# A nanobody against a SnoaL-like domain protein

The target is a SnoaL-like domain-containing protein from Pseudomonadota: MENKEILRRALTSLFEDYRGRDSEFMNYFSPDYHQWANGQDTDLGGLIEHFDKLQEIRPDRKIEFIDIVSDGDIVFDQHVVTATLSETKKIQVDVFAKWIIRNGLIVRCEELTRHRDQGPE

The starting binder is a nanobody of 118 residues: QVKLEESGGGLVQAGGSLRLSCAASGRTSSIILSGWFRQTPGKERELVAAILVDDGSTHYADSVKGRFTISRDNAKSTVYLQMNSLKPEDTAVYYCAARSRDEVEAYWGPGTQVTVSS

Structure prediction before any mutation:
């Protein structure tokens, strides 16, 4: 399976179909996973904790991939995460990330994010 | 193409030890990652420990660090969980899991009960 498709499946599963199933990490993530996001470092345990909390407070989420490109182990992507809070209120986050995927497992992420201004209503 | 079977569960007093084993059969050379999960009734499975086949890198849940050790016998395609200083809150069904290079979804064993009495 191509690394781009692995990333697409992993992130779609985490953002759109997450139900506290720690098995997601066994499908897509290495136990030595490391993430840098906006100046903060975390590991696989921190990733799991983040999505557990996110599912609790913002369960209605969608991800839209703008671009995904890869070369060997390296994948870059741009995506938008939308969390719907009500019929008239959404939170949208732009994400630019670099990923390292080895042997079918995601081992590293370095990302920058930007919250969009909330639109009318 | 991979089948997993846990053994070594049982009843143990708090402070005691158990060693779980997970025997893999089938296309075991395709396994790249092995792990142990546990589940209590009414809750989702939680990761306990994982080991990467390639370089032996490990990960442990904070609740078990320093007490549990995951290891792998590559010759037998068997993964172990040594559980020391057991506490009543470690009571759960323990599942072995393995990720194959060839399949995205992990393979799971049927589980083994561990009960820690105070």
């Amino acid at each position: 399976m191509e690394n781009k498709e692995i990333l697409r499946r992993a992130l779609t599963s985490l953002f759109e179909d997450y139900r506290g199933r720690d098995s997601e990490f066994m499908n897509y993530f290495s136990p030595d996973y490391h993430q840098w996001a906006n100046g903060q470092d975390t590991d696989l345990g921190g990733l799991i904790e983040h999505f557990d909390k996110l599912q609790e407070i913002r369960p209605d989420r969608k991800i839209e991939f703008i671009d995904i490109v890869s070369d060997g182990d390296i994948v870059f992507d741009q995506h938008v995460v939308t969390a719907t809070l009500s019929e008239t209120k959404k939170i949208q986050v732009d994400v630019f990330a670099k990923w390292i995927i080895r042997n079918g497992l995601i081992v590293r992420c370095e990302e920058l994010t930007r919250h969009r201004d909330q639109g009318p209503e | 193409q991979v089948k997993l079977e846990e053994s070594g569960g049982g009843l143990v007093q708090a402070g005691g030890s158990l060693r779980l084993s997970c025997a893999a059969s089938g296309r075991t050379s395709s396994i790249i990652l092995s792990g142990w999960f546990r589940q209590t009734p009414g809750k989702e499975r939680e990761l306990v420990a994982a080991i990467l086949v390639d370089d032996g890198s490990t990960h442990y849940a904070d609740s078990v660090k320093g007490r549990f050790t995951i290891s792998r016998d590559n010759a037998k395609s068997t993964v172990y969980l040594q559980m020391n200083s057991l506490k009543p809150e470690d009571t759960a069904v323990y599942y072995c899991a393995a990720r194959s290079r060839d399949e995205v979804e992990a393979y799971w064993g049927p589980g083994t009960q561990v009960t820690v009495s105070s």

The site centres on the target's helical stretch from Asp22 to Tyr28, the following loop through Pro31 and Asp32, and a neighbouring patch from Asn103 to Leu105. All three of the binder's CDR loops face it, along with framework residues such as Phe37 and Trp108. Numbering is sequential along each chain and follows no antibody scheme.

None of these binders has been made or assayed, so every structure and outcome is computed. Each mutant is built on and compared with the template, the best design so far, which begins as the starting nanobody.

## CDR3 and CDR1 along the target's helix

The binder's Val104, in CDR3, rests against the target's Met1 and Tyr28. What does Val104→Leu do? Predicted affinity falls. The mutant cannot be placed reliably, so its contacts are unknown. Leucine is longer and branches farther from the backbone, which may fit this spot less well.

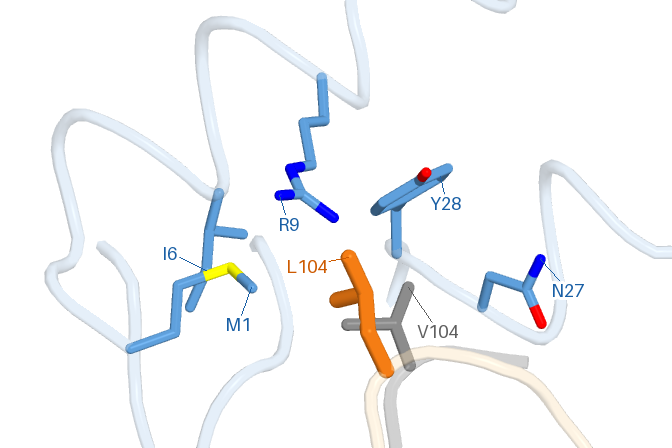
Val104→Leu near the target's Met1 and Tyr28, with the old side chain gray, the new one orange and target residues blue. Only one of the repeated predictions is pictured each time, with dashes for its possible hydrogen bonds; some don't hold up in repeat predictions, and the text doesn't count them.

Arg99, also in the binder's CDR3, lies against the target's Met26, Asn27 and Leu105 and hydrogen-bonds to the backbone of Asn27 and Gly104. How does Arg99→Tyr fare? By the model, it is far less likely to bind, and no dependable pose emerges. A rigid ring with one hydroxyl probably cannot bridge two backbone sites as arginine's guanidinium group can.

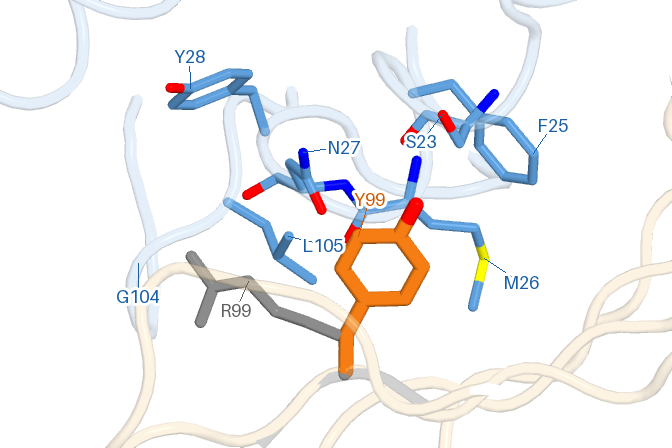
Arg99→Tyr laid onto the template's pose, by the target's Asn27, Gly104 and Leu105.

In CDR1, the binder's Leu33 touches the target's Met26, Pro31 and Leu105. What comes of Leu33→Phe? Predicted affinity falls sharply. The binding geometry becomes uncertain, perhaps because the ring is too bulky for the space among these residues.

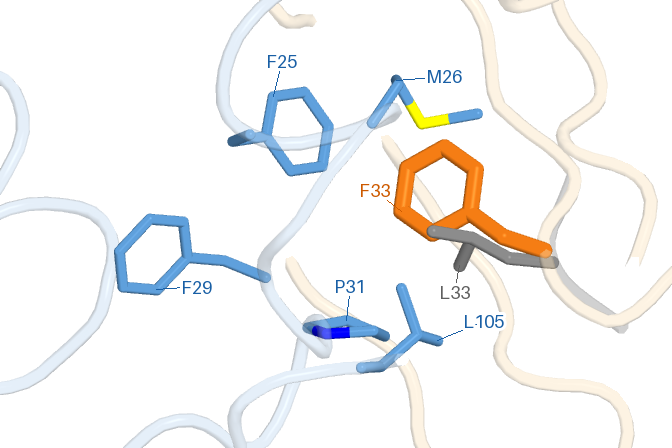
Leu33→Phe laid onto the template's pose, among the target's Met26, Pro31 and Leu105.

Back at the binder's contact with the target's Met1 and Tyr28, what about Val104→Pro? The model rates this mutant less likely to bind and settles on no pose. Proline is close to valine in size, but it restricts the backbone and may reshape CDR3.

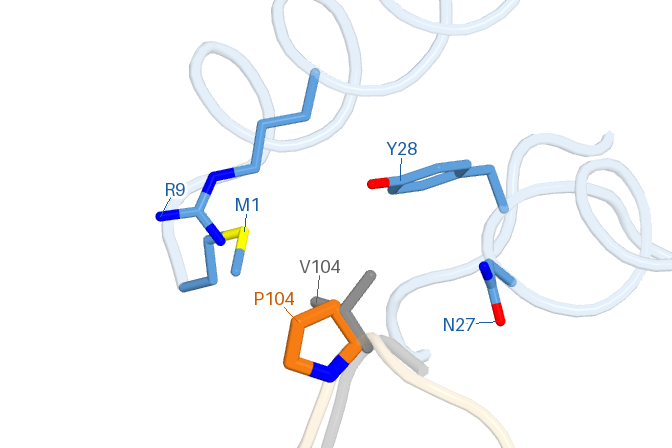
Val104→Pro beside the target's Met1 and Tyr28.

The binder's Arg99 offers both packing and hydrogen bonds around the target's Asn27. What happens with the nonpolar substitution Arg99→Leu? There is a large fall in predicted affinity, with no trustworthy placement. Leucine's side chain has no hydrogen-bond donors, so packing alone appears insufficient.

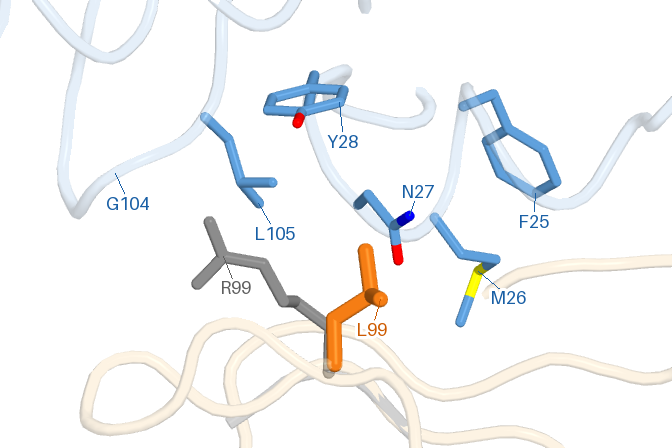
Arg99→Leu laid onto the template's pose, near the target's Met26, Asn27 and Gly104.

## Around the target's Pro31 and Leu105

In CDR2, the binder's Leu52 sits against the target's Pro31, while Ser57 grazes Pro31 and Asp32. Where does Leu52→Ile + Ser57→Ala lead? The mutant is less likely to bind, by the model, and its pose is unresolved. Altered branching might disturb the fit on Pro31, but the two substitutions cannot be judged separately.

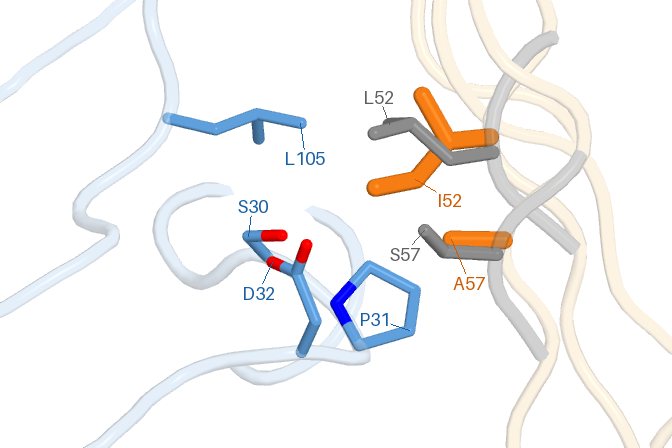
Leu52→Ile + Ser57→Ala beside the target's Pro31 and Asp32.

How does Arg99→Ile change things, given the binder arginine's links to the backbone of the target's Asn27 and Gly104? Predicted affinity falls steeply, and again the complex is poorly defined. Like leucine, isoleucine is shorter than arginine and cannot supply those bonds.

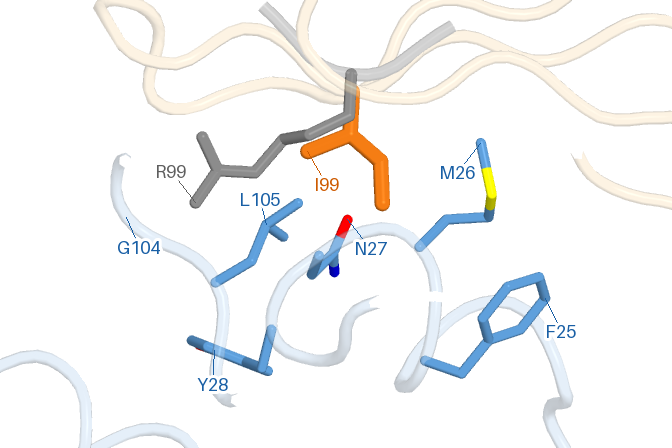
Arg99→Ile laid onto the template's pose, near the target's Asn27, Gly104 and Leu105.

The binder's Ala106 joins Arg99 in holding the target's Asn27, using a backbone hydrogen bond. What follows from Arg99→Ser + Ala106→Tyr? Binding becomes much less likely in the model, which finds no convincing arrangement. Serine is probably too short to stand in for arginine, and the tyrosine's own effect is unknown.

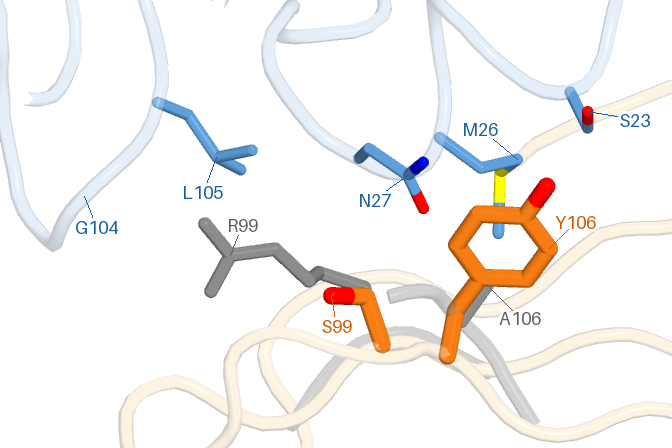
Arg99→Ser + Ala106→Tyr laid onto the template's pose, around the target's Met26 and Asn27.

The binder's Ile32, in CDR1, leans on the target's Leu105. What is the effect of Ile32→Pro? Predicted affinity falls a long way, leaving no reliable pose. Proline may both shrink the hydrophobic contact and bend the loop.

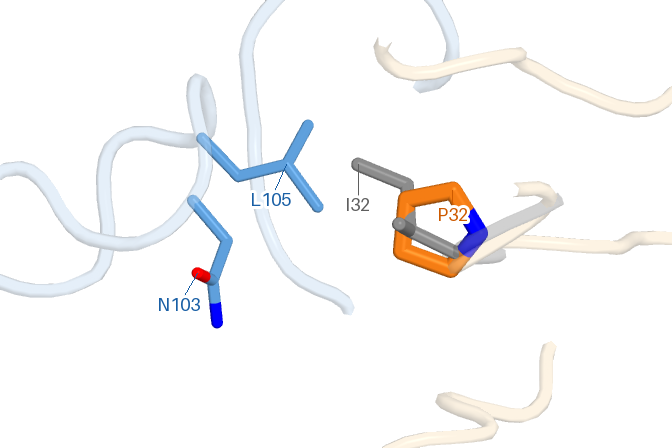
Ile32→Pro laid onto the template's pose, near the target's Asn103 and Leu105.

## The CDR2 turn

The binder's Asp54 only brushes the target's Asn103. What does Asp54→Thr bring? By the model, the mutant is far less likely to bind and has no settled position. So light a contact does not explain this, though aspartate often stabilizes tight turns and may do so here.

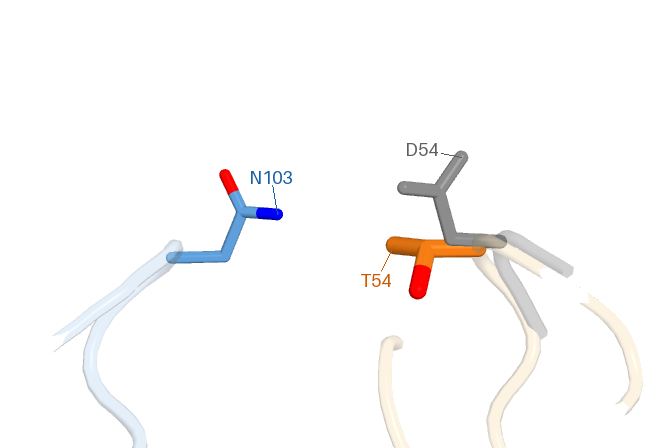
Asp54→Thr laid onto the template's pose, beside the target's Asn103.

Next door, the binder's Asp55 lies close to the target's Asp32, which is also negatively charged. How does the same exchange, Asp55→Thr, play out here? Predicted affinity rises, and this mutant becomes the template. Thr55 makes only glancing contact with Asp32, so the likely benefit is relief from charge repulsion. The binder's Ser57 now hydrogen-bonds to Asp32, while its Glu46 and Ala97 gain contact with the target's Arg21 and Met26, respectively.

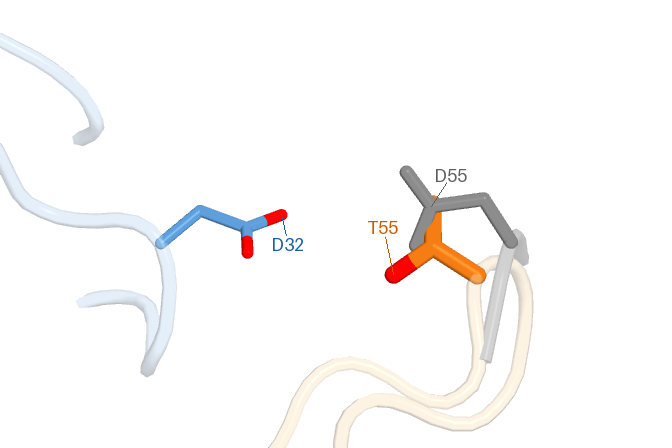
Asp55→Thr next to the target's Asp32.

## The target's Met26 and its surroundings

The binder's Glu105, in CDR3, just reaches the target's Asn27. What does the charge reversal Glu105→Arg do? The model finds binding less likely, so glutamate stays. Arginine touches Asn27 just as lightly, but a salt bridge elsewhere, from the binder's Glu46 to the target's Arg21, disappears. The local contacts give no clear reason.

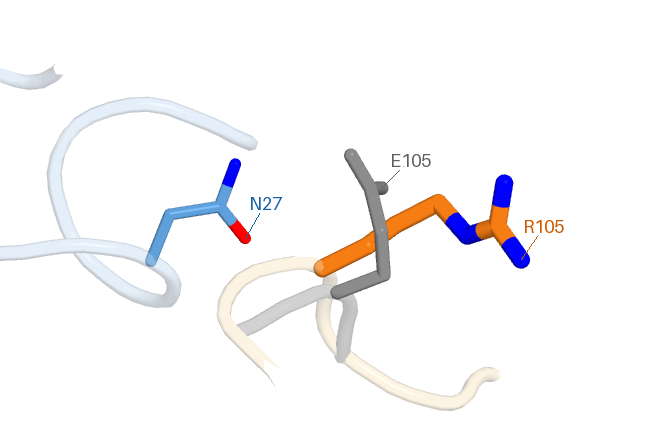
Glu105→Arg beside the target's Asn27.

The binder's Leu33 still sits among the target's nonpolar Met26, Pro31 and Leu105. How does the polar substitution Leu33→Gln fare? Predicted affinity rises greatly, and the template now carries Gln33 along with Thr55. Glutamine keeps the packing against Met26 and Leu105 and adds hydrogen bonds to the backbone of the target's Met26 and Phe29. It probably satisfies polar groups that neither leucine nor phenylalanine can.

Nearby, the binder's Ala50 gains contact with the target's Pro31, and its Ala97 leaves Met26. Ser57 trades its hydrogen bond to Asp32 for simple packing.

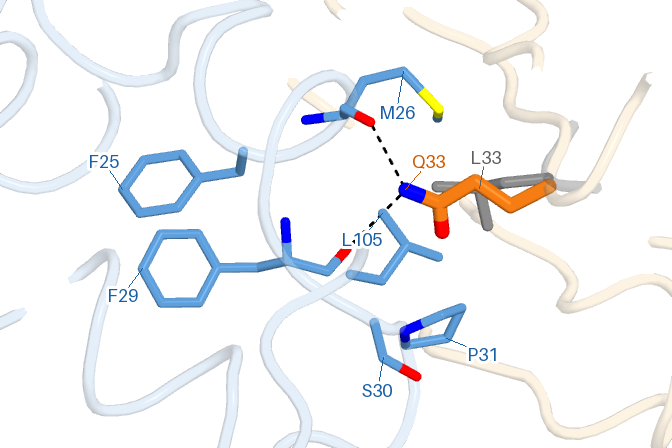
Leu33→Gln among the target's Met26, Phe29, Pro31 and Leu105.

With the binder's Ser57 against the target's Asp32, and its Val104 against Met1 and Tyr28, what results from Ser57→Ala + Val104→Ile? This mutant is more likely to bind, by the model, and both substitutions enter the template. Each new residue keeps its predecessor's partners. The binder's Leu47 gains a backbone hydrogen bond to the target's Asp22, while its Glu44 loses contact with Arg19 and its Glu46 loses both packing and a salt bridge with Arg21.

Isoleucine, unlike leucine or proline, keeps valine's branch next to the backbone, which may suit this spot. Still, neither substitution can be credited alone.

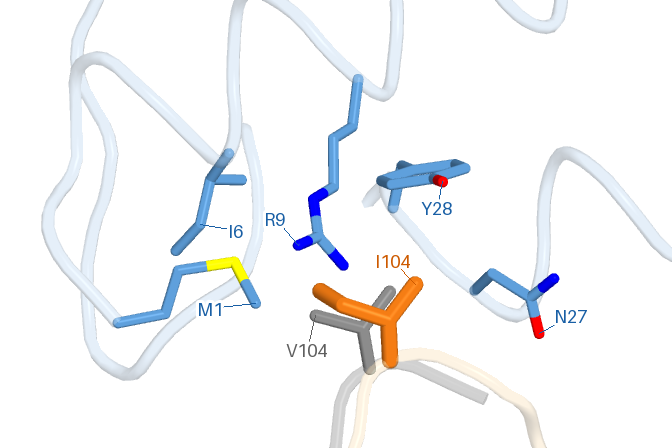
Val104→Ile against the target's Met1 and Tyr28.

The binder's Gln33 both packs and bonds to the backbone of the target's Met26 and Phe29. What does the reversion Gln33→Leu do in this template? Predicted affinity falls heavily, so glutamine remains. Leucine touches Met26, Pro31 and Leu105 again but makes neither hydrogen bond, and the binder's Glu44 slips off the target's Gly20. Seeing the exchange in both directions supports the inference that those bonds matter.

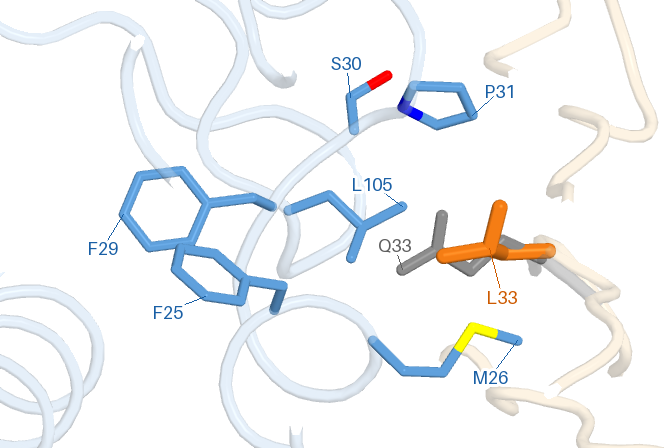
Gln33→Leu among the target's Met26, Phe29, Pro31 and Leu105.

The binder's Glu103, in CDR3, has no lasting contact with the target. What about Glu103→Thr? Predicted affinity is essentially unchanged, and the template keeps glutamate. Threonine makes no stable contact either, which probably explains the indifference.

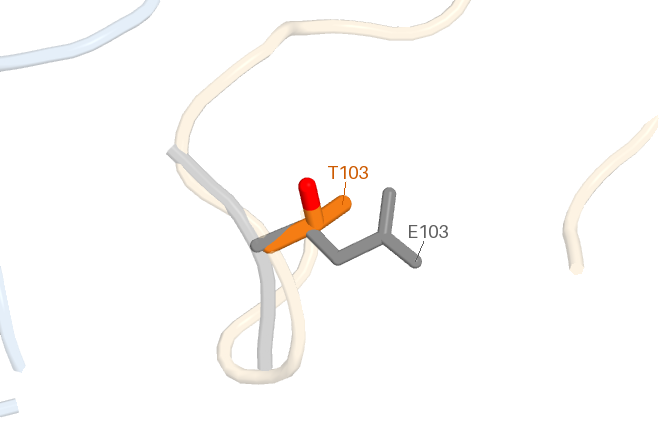
Glu103→Thr, with no target residue close enough to be drawn.

## What this target wants

The best design carries Leu33→Gln + Asp55→Thr + Ser57→Ala + Val104→Ile: QVKLEESGGGLVQAGGSLRLSCAASGRTSSIIQSGWFRQTPGKERELVAAILVDTGATHYADSVKGRFTISRDNAKSTVYLQMNSLKPEDTAVYYCAARSRDEIEAYWGPGTQVTVSS

Its interface is modelled with confidence, and it is predicted to be far more likely to bind than the starting nanobody.

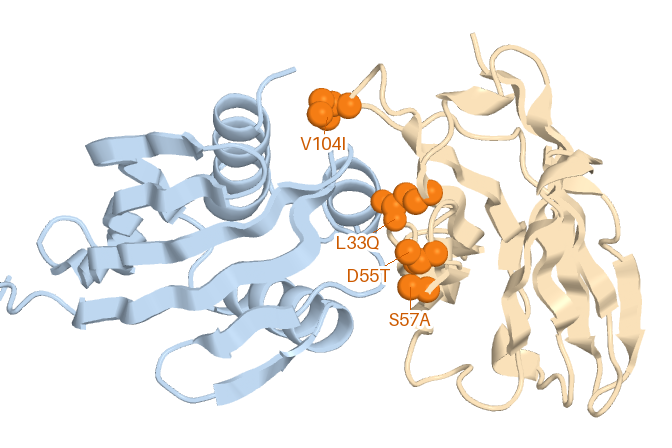
The whole final complex, target pale blue and binder pale orange, with side chains that differ from the start as orange spheres.

Above all, the predictions favor side chains that pack against the target while hydrogen-bonding to its backbone. The binder's Gln33 does this at Met26 and Phe29, and its Arg99 at Asn27 and Gly104. Avoid leucine or phenylalanine at binder position 33, and aromatic or shorter replacements at 99.

Around these anchors, the predictions favor nonpolar contacts: the binder's Ile32 on the target's Leu105, and valine or isoleucine at binder position 104 on Met1 and Tyr28. Proline is disfavored at both positions, as is leucine at 104. The binder's Ala50, Leu52 and His59 cover the target's Pro31, while framework Phe37, Leu47 and Trp108 line the helix, though none of these was varied alone.

Facing the target's Asp32, the model prefers neutral threonine to aspartate at binder position 55, and accepts alanine at 57. It also favors keeping the binder's Glu105 and Asp54, the latter of which hydrogen-bonds to the target's Asn103 in the final design.